Engineer: The target is an AlpA family phage regulatory protein from Rhodobacterales, and the chain shown may be only one domain of it. The binder is an antibody Fv.
Target sequence: MPEHYLADVQPAARYGVHRSTPWRWTKTDPTFPQPIILSPGCTRWKLSDIEAWEEQKAAPVGRETALRSSR
Starting VH and VL: VH: QVQLQESGPGLVKPSETLSLTCTVSGGSSIRSRSSWIRQPPGKGLEWIGYISRSGITKYNPSLKSRVTISVDTAKNQFSLNLNSVTAADTAVYYCARGDLIITSMGYIHFYMDVWGQGTPVTVSS VL: DIVMTQSPLSLPVTPGEPASMSCRSSQSLLYKNGYNLLDWYLQKPGQSPQLLIYLASKRASGVSDRFSGSGSGTNFTLKISRVEAEDVGVYYCMQQYAFPYTFGPGTKVDIK

Predicted starting complex, target first:
Amino acid sequence: MPEHYLADVQPAARYGVHRSTPWRWTKTDPTFPQPIILSPGCTRWKLSDIEAWEEQKAAPVGRETALRSSR
Amino acid sequence: QVQLQESGPGLVKPSETLSLTCTVSGGSSIRSRSSWIRQPPGKGLEWIGYISRSGITKYNPSLKSRVTISVDTAKNQFSLNLNSVTAADTAVYYCARGDLIITSMGYIHFYMDVWGQGTPVTVSS
Amino acid sequence: DIVMTQSPLSLPVTPGEPASMSCRSSQSLLYKNGYNLLDWYLQKPGQSPQLLIYLASKRASGVSDRFSGSGSGTNFTLKISRVEAEDVGVYYCMQQYAFPYTFGPGTKVDIK
């Protein structure tokens, strides 16, 4: 399946936030996907990375205790 | 204004594969989560599964061994294949498209806000 | 699987009067974001389901303010403040807390 690459306005519109917000999240949220530099001045997010992040940010997420050693 | 339309054969023989297609028209949202739901005659709703635009899938475990959901982004379509059908698979099949909202603490909720009209499928000898 | 139950299964109503129905889940639907992951759908006769309420209490776009959802944990209520003839149909709750997503059996609302 071909990959789609998103400019900053596309994740911003997707989440209803300012276009600067996805850039801030790359710096402040260790889970948010890092963008890919396609060429000088052309930095994009892979849609597959965005959707994988969204799956992590939405229920159902497996029980947290199933991932910890103390479970 | 997004519209969804199911298509496929209304009659399938037992042990064969049920194949349905949902065509999405009107709008081009790339944030859609595309779902299949079914409703046996006179009964309630059963979630079959979903696919994301990039191909992430989740299936109802009761159907997981028999079901495949796929997407064709060039045709704005997504499809349902259900193998080895029996009379128990007789139902109206719906496709639905989800959108999302960010909730507190950066979590995301998906909801199914646009549904197709449904297509009846009968499994019969 | 999370089992969803609804009561009553059949709810005769009189136009102009309020109506109320409940949905229970076999485990809490309260997620770590502070929201209950419970949606309500209406299926009018001969139609596909339509979303009414998401996250237990939020009305979907275009849904009349006569509809309200409430509840938390395992116990949820849908209320119609003033029933109209167009409200006839089957009301389903659905949980999104765990896979598989599951629906309740529905409450069938009919005019008396």
């Amino acid at each position: 399946m071909p990959e789609h690459y998103l400019a900053d306005v596309q994740p911003a519109a997707r989440y209803g936030v300012h276009r600067s917000t996805p850039w801030r999240w790359t710096k402040t949220d260790p889970t948010f996907p890092q963008p890919i530099i396609l060429s000088p001045g052309c930095t994009r997010w892979k849609l597959s990375d965005i959707e994988a992040w969204e799956e992590q940010k939405a229920a159902p997420v497996g029980r947290e205790t199933a991932l910890r050693s103390s479970r | 204004q997004v519209q969804l339309q199911e298509s496929g054969p209304g009659l399938v023989k037992p042990s064969e594969t049920l194949s349905l297609t949902c065509t999405v028209s009107g709008g081009s949202s790339i944030r859609s989560r595309s779902s299949w739901i079914r409703q046996p005659p006179g009964k309630g709703l059963e979630w079959i599964g979903y696919i994301s635009r990039s191909g992430i899938t989740k299936y109802n475990p009761s159907l997981k061994s028999r079901v495949t959901i796929s997407v064709d982004t060039a045709k704005n379509q997504f499809s349902l294949n259900l193998n080895s059908v029996t009379a128990a698979d007789t139902a109206v099949y719906y496709c639905a498209r989800g959108d999302l909202i960010i909730t507190s603490m950066g979590y995301i909720h998906f909801y199914m806000d646009v549904w197709g009209q449904g297509t009846p499928v009968t499994v019969s000898s | 699987d999370i089992v969803m139950t609804q009561s009553p299964l059949s709810l005769p109503v009189t136009p102009g009067e309020p109506a109320s129905m409940s949905c229970r889940s076999s485990q809490s639907l309260l997620y770590k974001n502070g929201y209950n992951l419970l949606d309500w759908y209406l299926q009018k006769p001969g139609q596909s389901p339509q979303l009414l309420i998401y996250l237990a209490s939020k009305r979907a776009s275009g849904v009349s303010d006569r509809f309200s959802g409430s509840g938390s944990g395992t116990n949820f209520t849908l209320k119609i403040s003033r029933v109209e003839a167009e409200d006839v149909g089957v009301y389903y709750c659905m949980q999104q807390y765990a896979f598989p997503y599951t629906f309740g059996p529905g409450t069938k609302v009919d005019i008396k």
Where does the binder sit?

Analyst: Mostly on helices, over an acidic stretch with Glu51, Glu54 and Glu55, beside a greasier area around Tyr15, Trp25 and Trp53, and on the tail from Lys57 to Arg63. I mark binder residues VH or VL, numbered sequentially along each chain; unmarked residues are the target's. At the start, VH Arg33 forms a salt bridge with Glu55, and VH Ile108 packs against Trp53, Glu54, Lys57 and Ala58. All structures here are computed, and every outcome is a predicted change in binding, not a measured one.

Engineer: The first edit is VH S54R. What does the serine do?

Analyst: VH Ser54 sits in CDR-H2, against Leu47 and Ser48, and hydrogen-bonds to Glu51 through both backbone and side chain. In silico, the variant underperforms the parent by a wide margin, so the parent stays. The model finds no reliable placement, so no new contacts can be read. Arginine's charge could suit Glu51, so its bulk in a spot held by a small residue is the likelier problem.

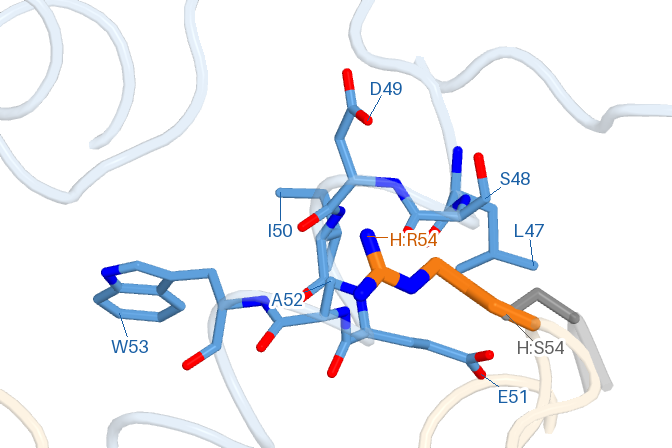
VH S54R laid onto the parent's pose, near Leu47, Ser48 and Glu51; the old side chain is gray, the new one orange and the target's residues blue. These views use one predicted model apiece and draw its polar contacts as dashes; some don't hold up in repeat predictions, and the text doesn't count them.

Engineer: The next variant combines VH S52A, S54G and I56M, all in CDR-H2.

Analyst: VH Ser52 and VH Ser54 both hydrogen-bond to Glu51, while VH Ile56 packs on Glu51, Ala52 and Glu55. This variant underperforms badly in silico, and the parent is kept. Again no trustworthy pose emerges. Two hydroxyls near an acidic residue disappear together, which may matter, but the three edits can't be separated.

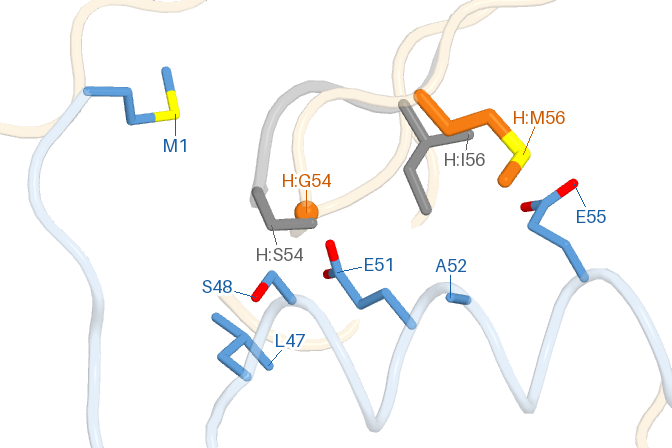
VH S54G and I56M laid onto the parent's pose, near Leu47, Ser48, Glu51, Ala52 and Glu55.

Engineer: What about VH I30L, in CDR-H1?

Analyst: VH Ile30 only grazes Leu6, Gln10, Arg14 and Leu47. The edit neither outperforms nor underperforms in silico; the parent stays. VH Leu30 gains a backbone hydrogen bond to Arg14, but the side chains are alike in size and greasiness, so a small effect is unsurprising.

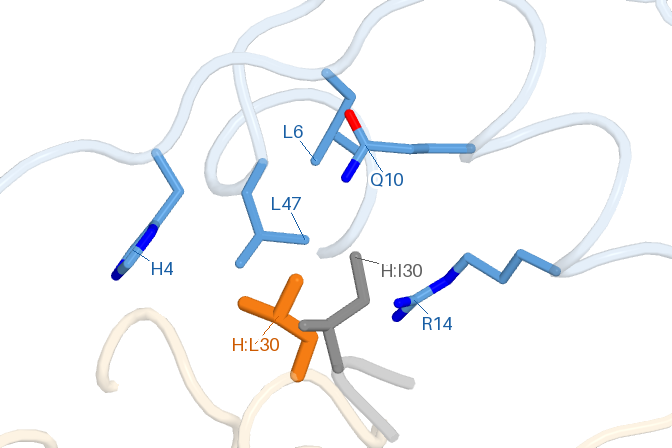
VH I30L, near His4, Leu6, Gln10, Arg14 and Leu47.

Engineer: Then VH S52G, R53K and L100P together.

Analyst: VH Ser52 bonds to Glu51. VH Arg53 packs on His4 and Leu47 and uses its backbone to bond to Glu51. VH Leu100, in CDR-H3, rests on Tyr15. Together the edits underperform in silico, and heavily, so none is carried forward. The model can't place the variant dependably. R53K keeps the positive charge, so the lost hydroxyl or the stiff proline may be more to blame, though nothing here isolates either.

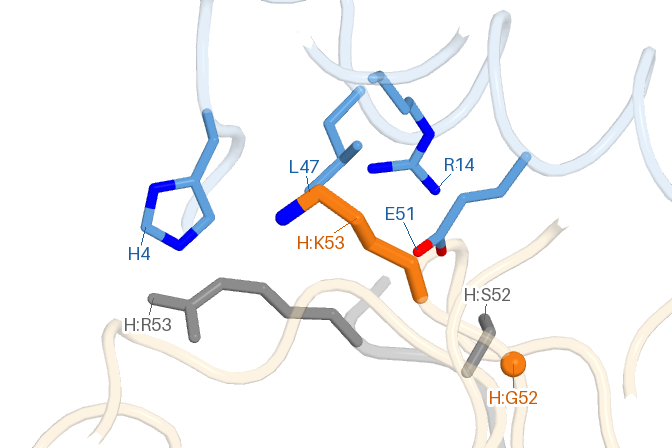
VH S52G and R53K laid onto the parent's pose, near His4, Arg14, Leu47 and Glu51.

Engineer: And VH I56K with L100N?

Analyst: Both old residues are greasy: VH Ile56 lies on Glu51, Ala52 and Glu55, and VH Leu100 on Tyr15. The parent survives, because the pair underperforms it by a large margin in silico. With no dependable pose, contacts offer no explanation. Losing two hydrophobic side chains is a plausible cause, even though lysine's charge could suit the glutamates.

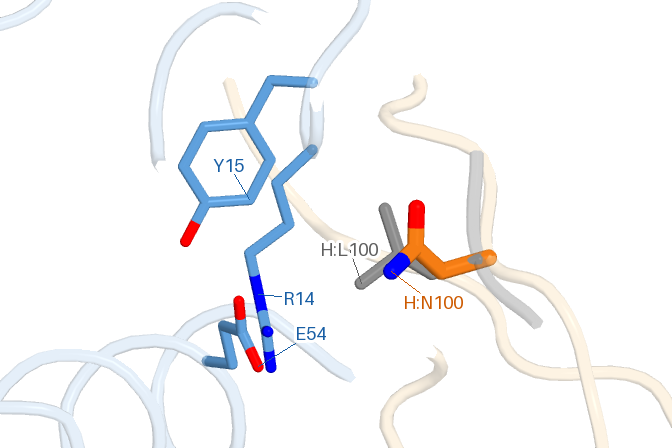
VH L100N laid onto the parent's pose, near Arg14, Tyr15 and Glu54.

Engineer: Next come VH I30L, R31G and Y107L.

Analyst: VH Ile30 and VH Arg31 have only marginal contact, the latter with Arg14, while VH Tyr107 in CDR-H3 packs on Lys57. In silico the variant performs level with the parent, which remains in place. VH Leu30 and VH Gly31 hold nothing steadily, and VH Leu107 skims Lys57, Ala58 and Ala59. Positions with so little contact probably have little to lose.

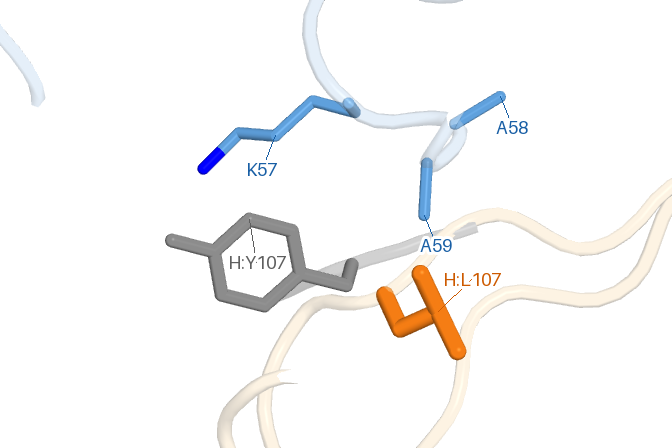
VH Y107L, near Lys57, Ala58 and Ala59.

Engineer: Now VH G106L with Y107R.

Analyst: VH Gly106 merely grazes Lys57, and VH Tyr107 packs on it. This variant outperforms in silico, so both edits are carried forward in a new parent. VH Leu106 now packs on Trp25 and Lys57. The side chain of VH Arg107 hydrogen-bonds to the backbone of Ala58 and Ala59. The pose shifts too, and VL Tyr97 pairs backbone to backbone with Val61. Added greasy surface and new polar bonds both fit the gain, but their shares are unknown.

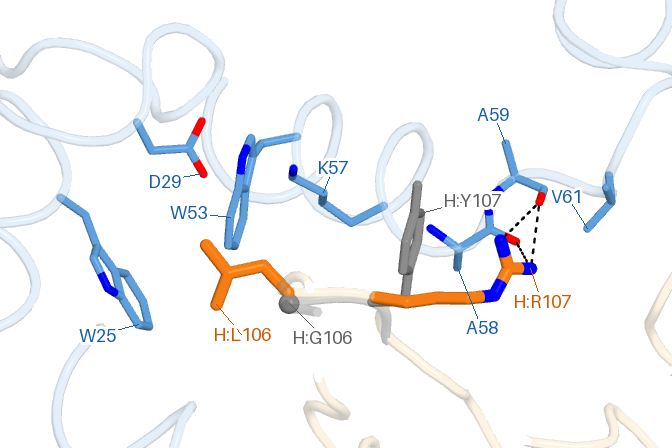
VH G106L and Y107R, near Trp25, Trp53, Lys57, Ala58 and Ala59.

Engineer: From that parent, what do VH R31G and VL Y97F do?

Analyst: In the new pose, VH Arg31 packs on Arg14 and its side chain bonds to that residue's backbone; VL Tyr97 packs on Val61 as well as pairing with it. The two edits underperform in silico, and the parent holds. VL Phe97 actually extends its contacts to Gly62, and VH Gly31 keeps a backbone bond to Arg14. Elsewhere, though, VH Ser52, Arg53 and Ile56 lose their contacts with Glu51, which may explain the drop.

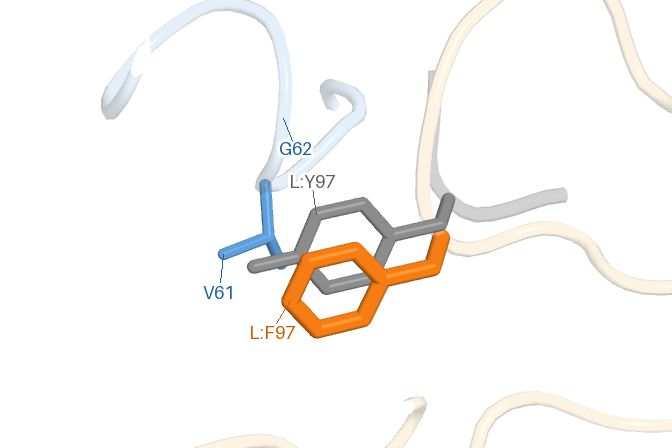
VL Y97F, near Val61 and Gly62.

Engineer: A single edit next, VH F110Y in CDR-H3.

Analyst: VH Phe110 packs on Ala58. Adding one hydroxyl makes the variant underperform in silico, so phenylalanine stays. VH Tyr110 still packs on Ala58 and even gains a hydrogen bond to Glu54, so the contacts don't explain this result.

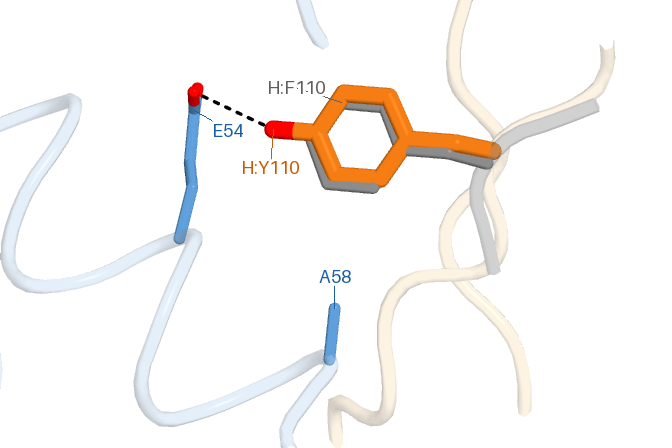
VH F110Y, near Glu54 and Ala58.

Engineer: Does VH I30Y change anything?

Analyst: VH Ile30 has no steady partner in this parent. In silico the variant is on par with it, and the edit is not kept. VH Tyr30 gains a backbone hydrogen bond to Arg14, while VH Arg31 loses its own side-chain bond to the backbone there. That looks like an even trade.

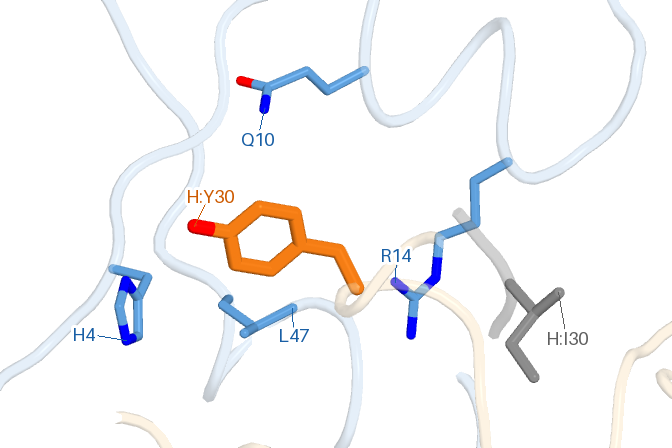
VH I30Y with the old binder laid onto the new pose, near His4, Gln10, Arg14 and Leu47.

Engineer: How about VH I102L, in CDR-H3?

Analyst: VH Ile102 packs on Tyr15 and Trp25. Leucine there outperforms in silico and joins the parent. VH Leu102 keeps both aromatic partners, VH Leu100 now also reaches Arg14, and VH Ile108 reaches Tyr15. With size and greasiness unchanged, the different branching may simply let the neighbors settle better.

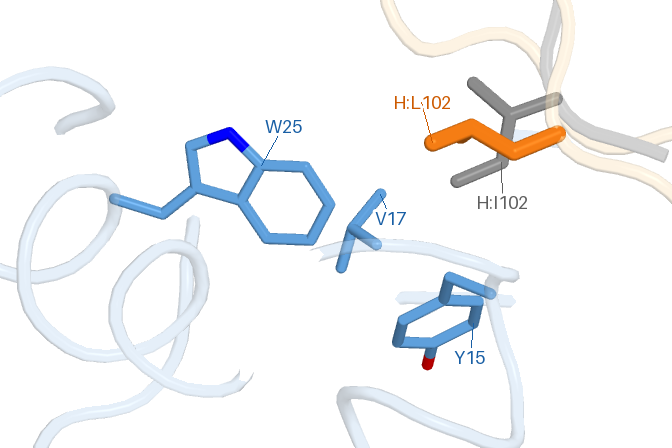
VH I102L, near Tyr15, Val17 and Trp25.

Engineer: And shortening VH Leu100 with L100V?

Analyst: VH Leu100 packs on Arg14 and Tyr15. The shorter residue underperforms in silico, so leucine remains. VH Val100 only brushes Glu54, and the pose moves. New salt bridges link VH Arg33 to Glu54 and VH Lys58 to Glu55, but VH Leu106 leaves Trp25 and Lys57, and VH Arg107 loses its bond to Ala58. Valine is probably too short to hold the greasy contact.

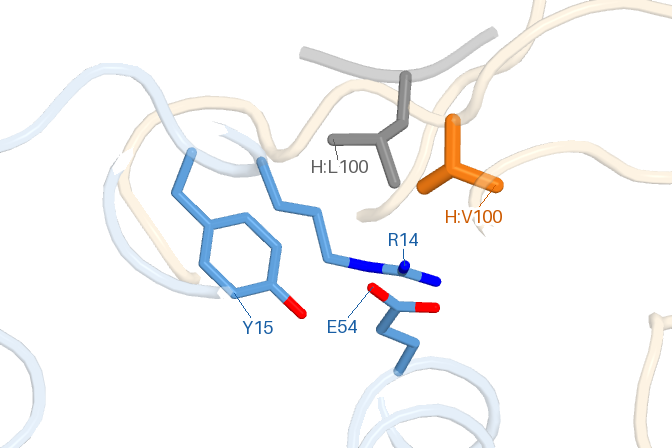
VH L100V, near Arg14, Tyr15 and Glu54.

Engineer: The next variant has VH S52H, VH S54D and VL F99L.

Analyst: Both VH serines bond to Glu51, and VL Phe99 packs on Pro60. In silico this trio underperforms, leaving the parent unchanged. VH His52 packs on Glu51 and Glu55, VH Asp54 on Ala52, and VL Leu99 still on Pro60. The pose shifts, and VH Arg53 loses both Leu47 and its backbone bond to Glu51. A negative aspartate near glutamates is a plausible culprit, but it isn't isolated.

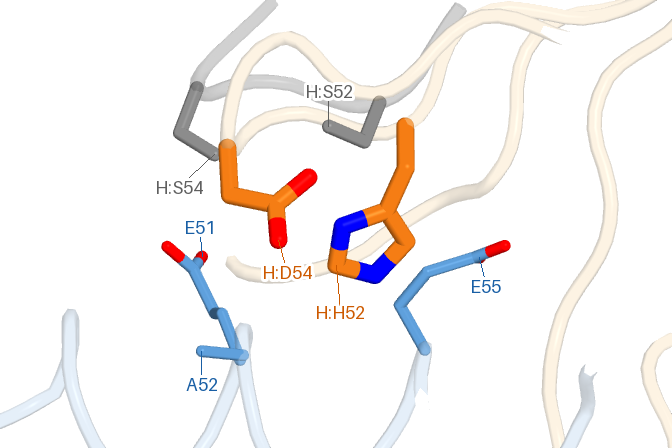
VH S52H and S54D with the old binder laid onto the new pose, near Glu51, Ala52 and Glu55.

Engineer: Now VH R31G, S52K and R53E.

Analyst: VH Arg31 barely meets Arg14, VH Ser52 bonds to Glu51, and VH Arg53 packs on Leu47 with a backbone bond to Glu51. The trio outperforms in silico, and all three edits enter the parent. VH Lys52 forms salt bridges with Glu54 and Glu55, a natural match of charges and the likeliest source of the gain. VH Glu53 keeps its predecessor's contacts but sits uncomfortably near Glu51, and VH Gly31 touches nothing steadily.

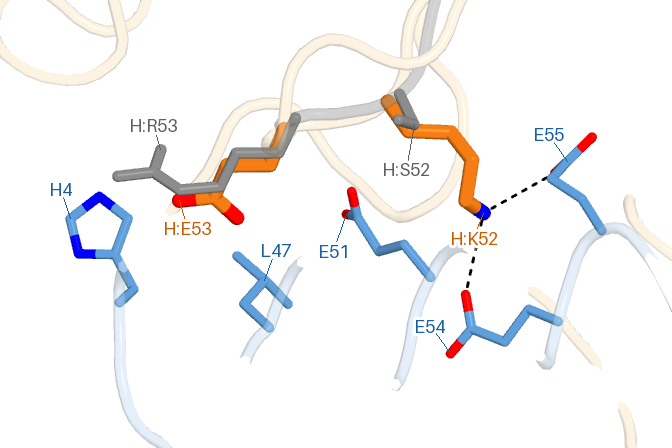
VH S52K and R53E, near Leu47, Glu51, Glu54 and Glu55.

Engineer: And VH I30Y again, this time with VL F99L?

Analyst: VH Ile30 has no steady contact, and VL Phe99 packs on Pro60. The variant neither gains nor loses in silico, so the parent stands. VH Tyr30 now packs on His4 and Leu47, and VL Leu99 still covers Pro60. The extra contact brings no predicted benefit, for reasons the contacts don't show.

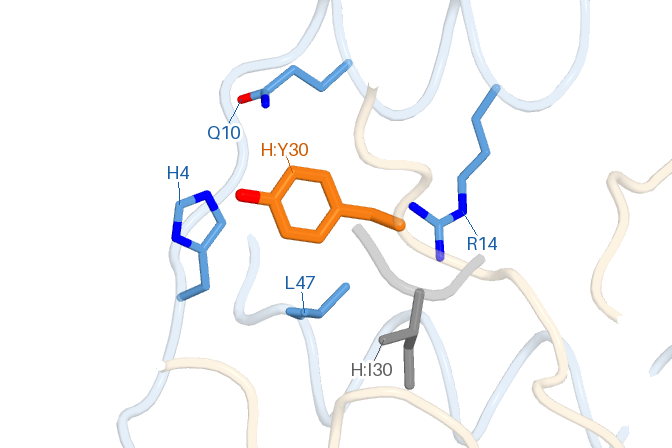
VH I30Y with the old binder laid onto the new pose, near His4, Gln10, Arg14 and Leu47.

Engineer: Which design finishes best?

Analyst: The parent carrying VH R31G, S52K, R53E, I102L, G106L and Y107R. It far outperforms the starting design in silico.
Final VH and VL: VH: QVQLQESGPGLVKPSETLSLTCTVSGGSSIGSRSSWIRQPPGKGLEWIGYIKESGITKYNPSLKSRVTISVDTAKNQFSLNLNSVTAADTAVYYCARGDLILTSMLRIHFYMDVWGQGTPVTVSS VL: DIVMTQSPLSLPVTPGEPASMSCRSSQSLLYKNGYNLLDWYLQKPGQSPQLLIYLASKRASGVSDRFSGSGSGTNFTLKISRVEAEDVGVYYCMQQYAFPYTFGPGTKVDIK

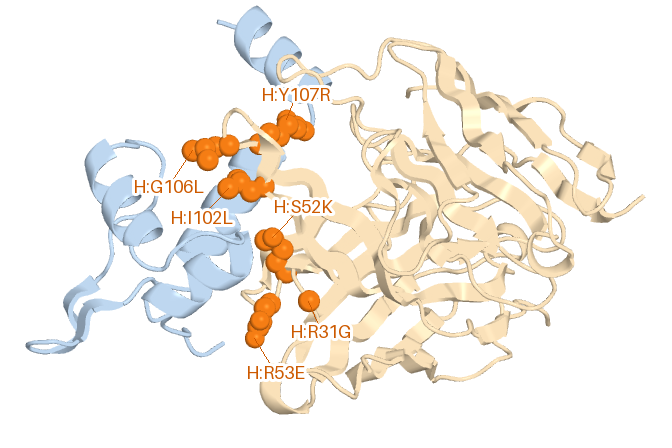
The whole final complex, with the target pale blue, the binder pale orange and the side chains that differ from the start as orange spheres.

Engineer: So what does this target want from a binder?

Analyst: Over Glu51, Glu54 and Glu55, the predictions favor positive charge at VH 52, alongside VH Arg33 and VH Tyr50, which are never varied. VH 54 seems to need a small, polar serine: arginine alone fails there, and glycine and aspartate fail in combinations. A greasy VH Ile56 looks sensible, though it is tested only alongside other edits.

Around Tyr15 and Trp25, they favor leucine at VH 100 and 102, and probably at 106. Valine is too little at 100, and proline and asparagine there appear only in failing combinations. On the tail, VH Arg107 suits the exposed backbone of Ala58 and Ala59, and VH 110 should stay phenylalanine. VL Phe99 can probably become leucine, since Pro60 stays covered.

VH 30 tolerates leucine or tyrosine without benefit, and glycine at VH 31 gives mixed results depending on its companions. The main things to avoid are bulk at VH 54, lost grease at VH 100, and edits that loosen the hold on Glu51.